The target was a WXG100 family type VII secretion target from Nocardia terpenica: MSDDTSPPDIGGSEAGSRFRTVRLELFEVDGAGREVMTVATAVRKQLVQAETMVSALVAEWREPAAADFESEWDAIYRHGLACVQGLHTLGELLRSVAGAFDEADAEAAAALRGTSRRTPDPDLSENPQ

The starting design was a 63-residue minibinder: MSFKFKFESTGDPKSELKNVLKELYENLVDLINKSDFSEEEKKAITEKLEKGIEKLLKMIDAA

This is the structural model for those sequences.
């Protein structure tokens, strides 16, 4: 069972179906962006909560145990925060790509329909251009 | 789904922090799995995270 493999027929019902397919893909990309941003935000809140609890707990500890724990925790905290920031940036990029594609398509249609347009290929977060 | 660490049911500060760290582990793994890392990278990062969390849990128990 395969999707439509025929090239789209511009101006027919197949052309309309391809437009709906492209719009569904853009909605899915935007949805993925929102999902990863939601996960990243939730994890960031947990990191901050844990940091607060760590600070409160080790305040009563004697050296060197307090410093050793804080050193180990700091490594996890910093790397976790970097991952959170990276995933949040990826989510922003996905949403920006979906929005930029919609804007470019609207501008091309307004100027002259059927002119050259940006490719609908998905962009990766590490290439924001 | 199954969690890597068993949660504790006490309300003391050590048990509370341990449970927060365990939940953080599970959520960081979920975050890692949603990333663009390869499956090999996801496994390696998750194993390092697991060992770090285990070390923190043991240090809390020892204090």
């Amino acid at each position: 069972m395969s999707d439509d493999t025929s090239p789209p027929d511009i101006g027919g019902s197949e052309a309309g179906s391809r437009f709906r397919t492209v719009r569904l893909e853009l909605f899915e990309v935007d949805g993925a962006g929102r999902e990863v941003m939601t996960v990243a935000t939730a994890v960031r809140k947990q990191l901050v909560q844990a940091e607060t609890m760590v600070s409160a707990l080790v305040a009563e500890w004697r050296e060197p145990a307090a410093a050793d724990f804080e050193s180990e925790w700091d490594a996890i905290y910093r790397h976790g925060l970097a991952c959170v920031q990276g995933l949040h940036t990826l989510g922003e990029l996905l949403r920006s790509v979906a929005g930029a594609f919609d804007e470019a398509d609207a501008e091309a249609a307004a100027a002259l329909r059927g002119t050259s347009r940006r490719t609908p290929d998905p962009d990766l977060s590490e290439n924001p251009q | 789904m199954s969690f890597k660490f068993k949660f504790e049911s006490t309300g003391d500060p050590k048990s509370e922090l341990k449970n927060v760290l365990k939940e953080l582990y599970e959520n960081l793994v979920d975050l890692i799995n949603k990333s663009d890392f390869s499956e090999e990278e996801k496994k390696a990062i998750t194993e390092k995270l697991e060992k770090g969390i285990e070390k923190l849990l043991k240090m809390i128990d020892a204090a």

The site was a largely helical surface of the target. Binder helix 1 ran past target V39, V43, Q46, M53 and L87, while helix 2 lay against F69, E72 and I76, with W73 contacted by both. All structures and binding effects described here were computed, and none was measured experimentally. Each variant was compared with the parent sequence, the best design up to that point. Substitutions always refer to the binder.

## Variant 1: N27S/L49I

Binder N27, in helix 1, hydrogen-bonded to target Q46, and L49, in helix 2, grazed target I76. Under the N27S/L49I variant, predicted interaction with the target was strongly favoured, and this became the parent sequence. S27 kept the hydrogen bond, and I49 lightly touched target I76 and H79. Binder E23 lost its hydrogen bond to Q46, and binder K34 its salt bridge with target E35. The contacts did not explain the gain, and neither substitution could be credited alone.

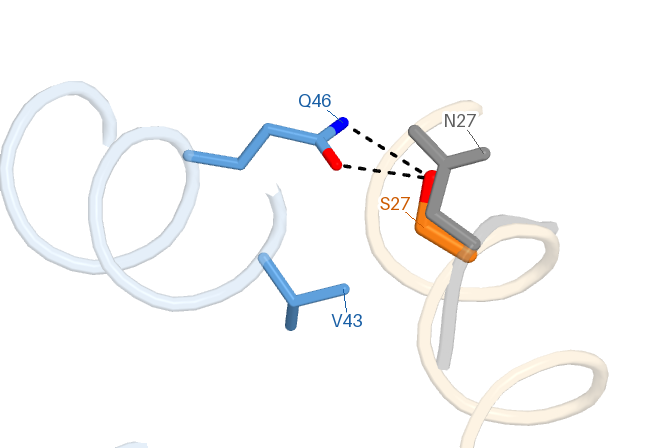
N27S beside target V43 and Q46, with the old side chain in gray, the new one in orange and target residues in blue. Dashes in these pictures mark polar contacts in a single prediction; the discussion ignores those that don't recur across predictions.

## Variant 2: V20F

V20, in helix 1, rested against target A50 and M53. Under V20F, predicted binding was worse, and valine was retained. The ring reached target Q46 and Q49 as well, but may have been too bulky for closely apposed helices.

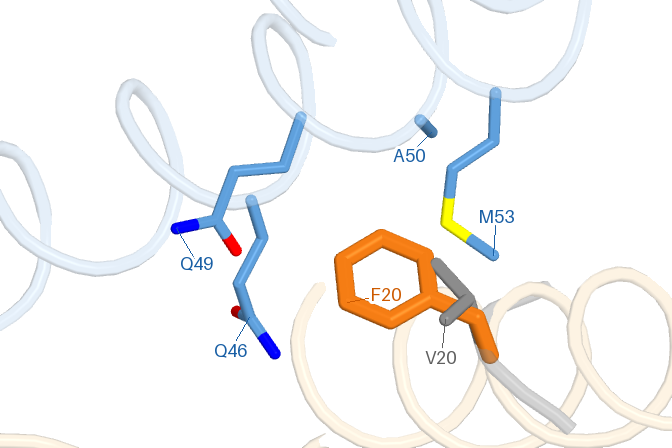
V20F with target Q46, Q49, A50 and M53.

## Variant 3: I60L

I60, near the end of helix 2, contacted target F69. Following I60L, modelled binding was enhanced, and the substitution was carried forward. Leucine touched both F69 and target W61, while binder L17 exchanged target L57 for F69. Branching farther from the backbone may have helped it reach the tryptophan.

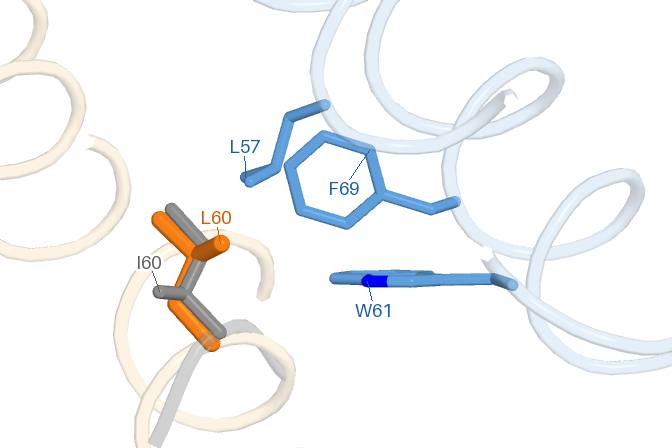
I60L with target L57, W61 and F69.

## Variant 4: I45E

I45, in helix 2, made only marginal contact with target C83. The prediction was that I45E strengthened binding, and it joined the parent sequence. Glutamate hydrogen-bonded to target H79, against which binder I49 now also settled. A polar partner for the histidine probably served better than an underused hydrophobic group.

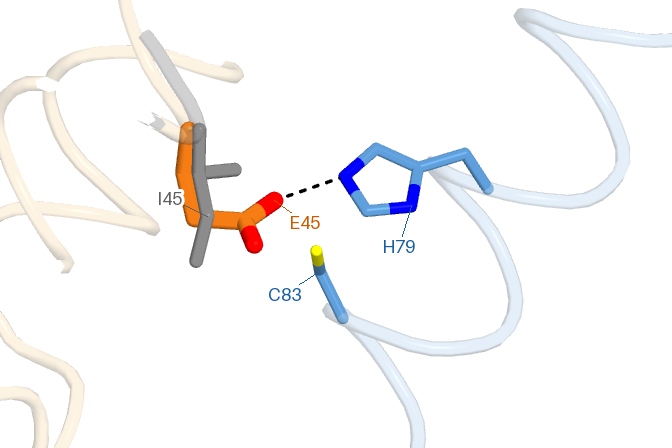
I45E with target H79 and C83.

## Variant 5: L56A

L56, in helix 2, lay against target F69, E72 and W73. Under the L56A variant, the computed interaction was essentially unaffected, and leucine stayed. Alanine reached only F69, while binder I53 gained contact with target I76, which perhaps offset the loss.

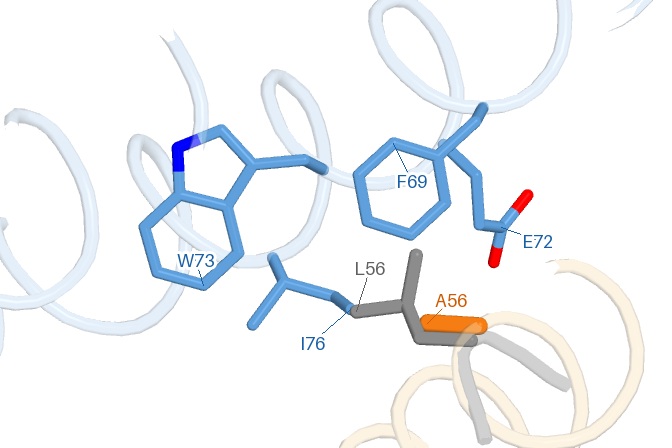
L56A with target F69, E72, W73 and I76.

## Variant 6: G52Y

G52, in helix 2, lay just within reach of target I76. Under G52Y, binding was predicted to be worse, so the parent sequence stood. Tyrosine pressed against target A75 and I76, and binder I49 shifted from target H79 to I76. The ring may have crowded the helix away from its preferred position.

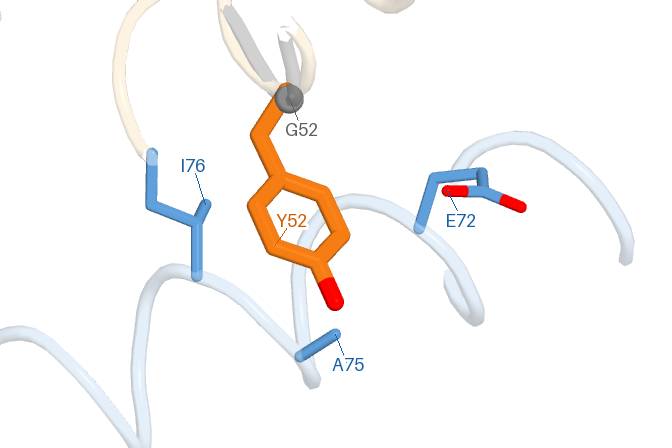
G52Y with target E72, A75 and I76.

## Variant 7: E16K

E16, in helix 1, brushed target M53. Following E16K, predicted binding was largely unaltered, and the change was not kept. Lysine made similarly faint contact, suggesting that charge mattered little at this peripheral position.

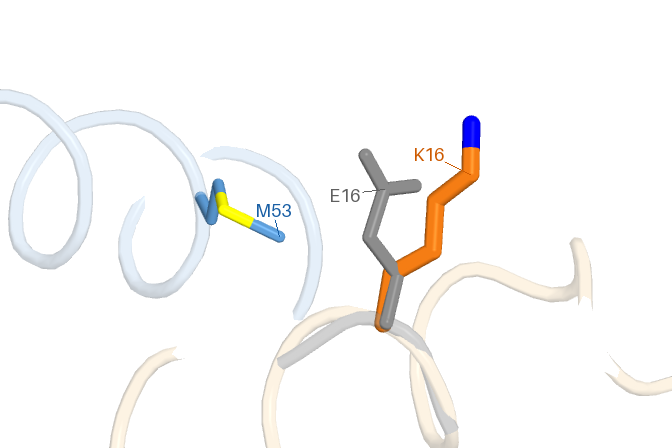
E16K with target M53.

## Variant 8: D36E

D36, in the loop between the binder's helices, skimmed target L90. D36E was expected to leave binding about the same and was not adopted. The longer glutamate lay more fully against L90, but an acidic group probably had little to gain from leucine.

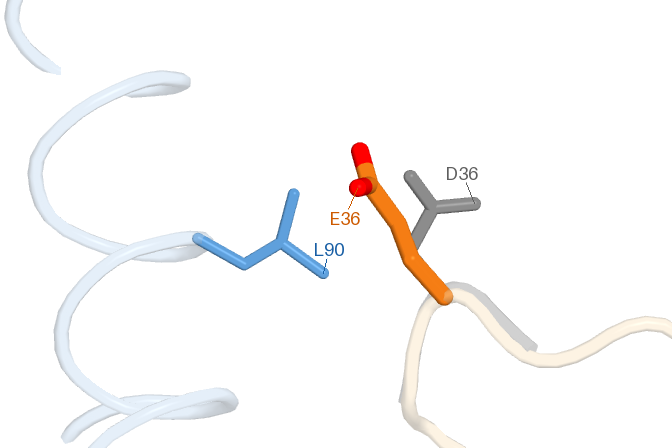
D36E with target L90.

## Variant 9: L60I

L60 contacted target W61 and F69. Under the L60I variant, a reversion, the modelled interaction was about the same, and leucine remained. Isoleucine lost W61, while binder L17 regained target L57. Since the earlier gain was not mirrored by a loss, leucine's advantage seemed modest or dependent on context.

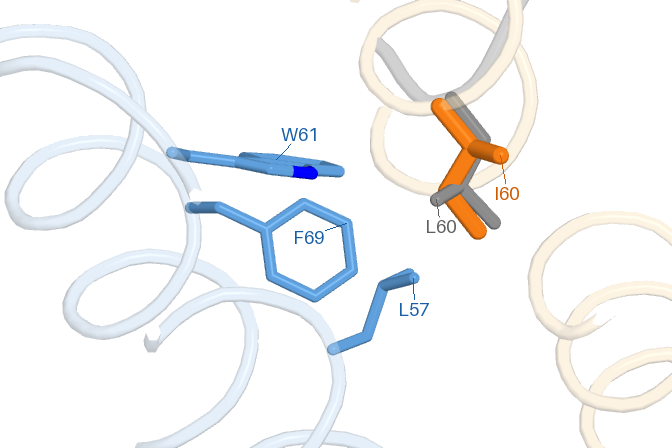
L60I with target L57, W61 and F69.

## Variant 10: E45Q

E45 hydrogen-bonded to target H79. Under E45Q, predicted binding was essentially unaffected, and glutamate was retained. Glutamine preserved the bond and also leaned against the histidine, suggesting that hydrogen bonding mattered more here than negative charge.

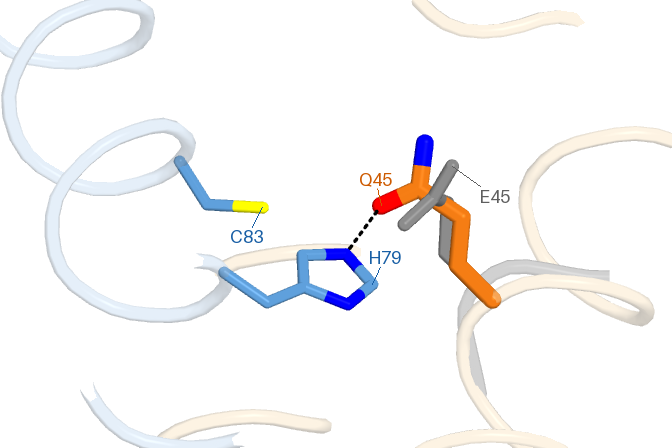
E45Q with target H79 and C83.

## Variant 11: L24A/L31M

In helix 1, L24 sat among target Q46, L47 and W73, and L31 among target V43, C83, V84 and L87. Following L24A/L31M, computed binding was greatly reduced, and both were discarded. A24 only grazed target A50, whereas M31 kept the leucine's partners and added V39. Binder S27 also lost its hydrogen bond to Q46, and I49 its contact with target H79. A cavity at position 24 was a plausible cause, although this variant could not separate the substitutions.

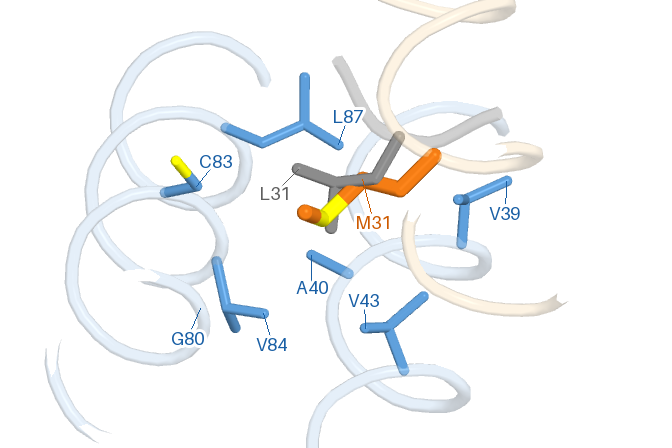
L31M with target V39, A40, V43, G80, C83, V84 and L87.

## Variant 12: K55Y

K55, in helix 2, lay along target E72 and formed a salt bridge with it. The prediction was that K55Y left binding about the same, and it was not taken forward. Tyrosine still touched E72, while binder I53 and L56 gained target I76, and M59 gained target A65. The salt bridge was either of little value or compensated by this packing.

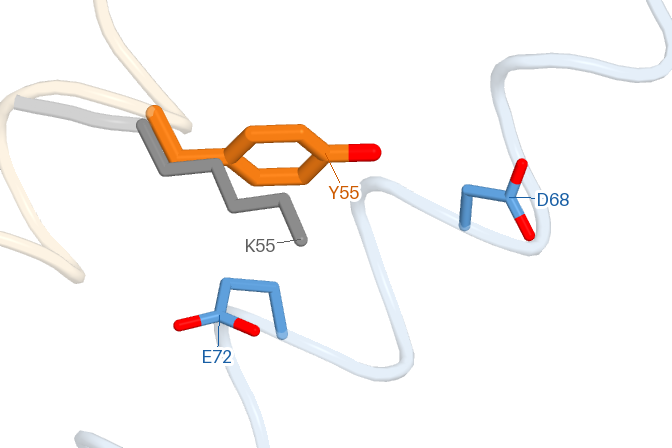
K55Y with target D68 and E72.

## Variant 13: K34L

K34, late in helix 1, contacted target V39 and L87. Under the K34L variant, predicted interaction was effectively unchanged, and lysine stayed. Leucine met the same residues, so the hydrocarbon stem of lysine probably already supplied what this patch needed.

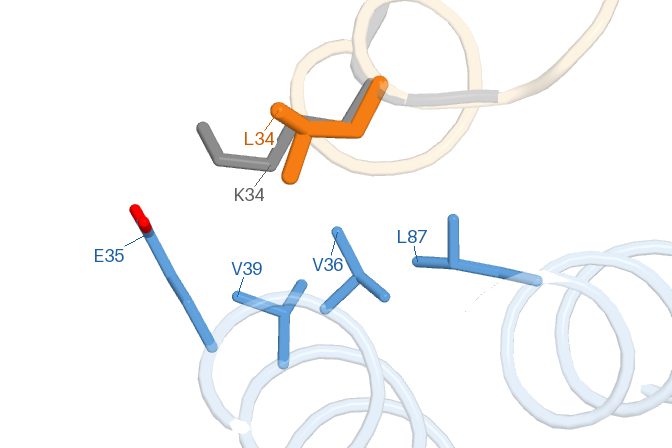
K34L with target E35, V36, V39 and L87.

## Variant 14: L31I/I49L

L31 occupied the patch formed by target V43, C83, V84 and L87, and I49 rested on target H79. Under L31I/I49L, modelled binding was much the same, and neither was kept. I31 additionally reached target V39 and A40, while L49 left H79 and only brushed I76. Both positions appeared to accept either isomer, although opposing effects could have cancelled.

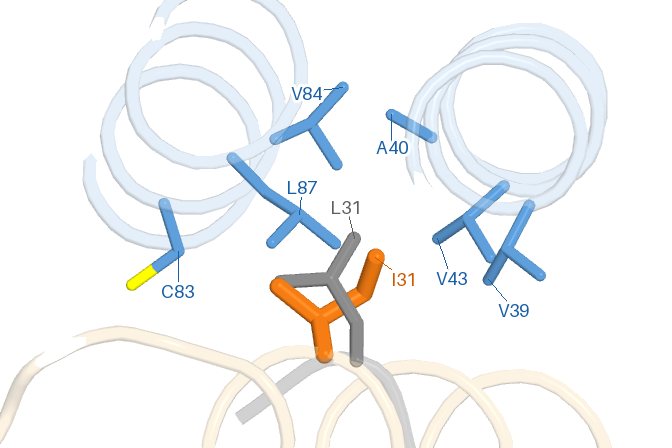
L31I with target V39, A40, V43, C83, V84 and L87.

## Variant 15: S27V

S27 hydrogen-bonded to target Q46. Following S27V, predicted binding was sharply reduced, and serine was retained. Valine touched target V43 and Q46 but could not form the bond, and binder L28 lost contact with V43. Both asparagine and serine had bonded to Q46, so the loss of a polar partner, perhaps with crowding by the branched side chain, was the likely cause.

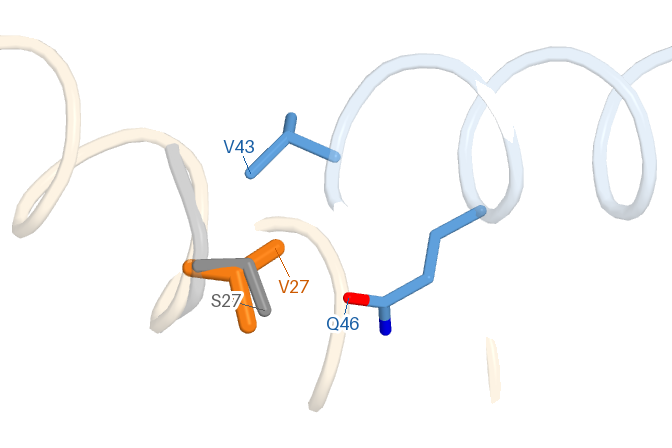
S27V with target V43 and Q46.

## Variant 16: L24A

L24, which contacted target Q46, L47 and W73, was next replaced alone. L24A was predicted to weaken binding greatly and was rejected. Alanine scarcely reached L47, and new contacts elsewhere, including binder L28 with L47, did not compensate. The leucine probably filled a central hydrophobic space, and its removal was sufficient to account for the result of L24A/L31M.

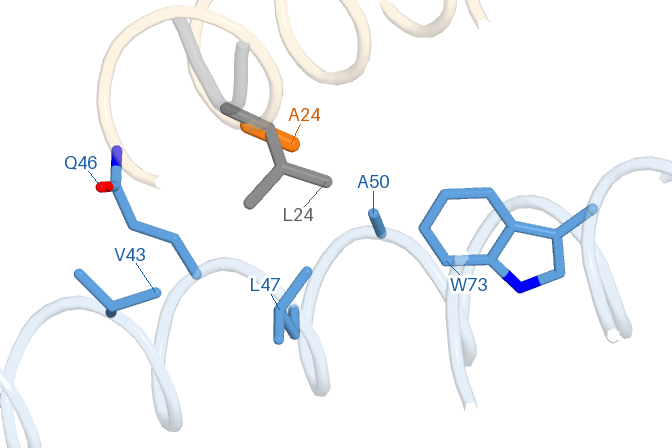
L24A with target V43, Q46, L47, A50 and W73.

## Variant 17: M59Q

M59, in helix 2, lay across target D68, F69 and E72. Under the M59Q variant, the computed interaction was about the same, and methionine remained. Glutamine stayed against F69 and hydrogen-bonded to its backbone, while binder I53 and L56 gained target I76. These contacts may have balanced those lost.

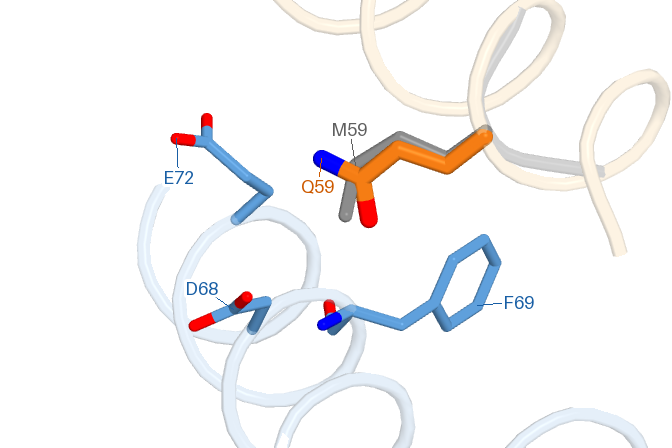
M59Q with target D68, F69 and E72.

## Variant 18: K55H

K55 formed its salt bridge with target E72. Under K55H, predicted binding was essentially unaffected, and the parent sequence was kept. Histidine touched E72 without a salt bridge, and binder I53 and L56 again reached target I76. As with tyrosine, the ion pair appeared replaceable.

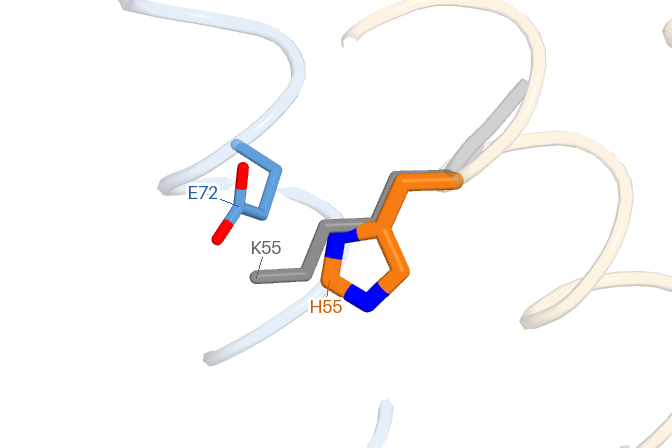
K55H with target E72.

## The resulting design

The best design carried N27S/I45E/L49I/I60L: MSFKFKFESTGDPKSELKNVLKELYESLVDLINKSDFSEEEKKAETEKIEKGIEKLLKMLDAA

Its interface was modelled with confidence, and its predicted binding was far better than that of the starting design.

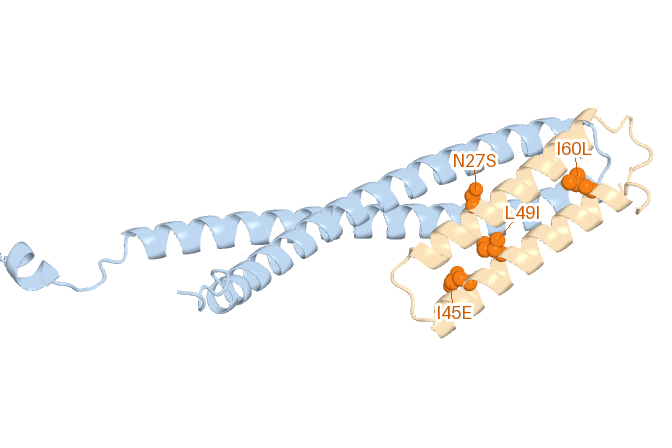
The final complex, with the target in pale blue, the binder in pale orange and side chains that differ from the start as orange spheres.

The predictions most clearly favoured a substantial hydrophobic side chain at binder position 24, against target L47 and W73, and a small hydrogen-bonding residue at 27, facing target Q46. On helix 2, they favoured glutamate or glutamine at 45 for target H79 and, less certainly, leucine at 60 for target W61 and F69. An aliphatic residue at 31 covered the patch around target V43 and L87. Binder L17, L21 and L28 added hydrophobic contacts but were not varied.

Positions 16, 34, 36, 55, 56 and 59 tolerated the substitutions tried, without predicted gain. The changes to avoid were alanine at 24, valine at 27 and large aromatic rings at 20 or 52, where the predictions favoured the compact valine and glycine.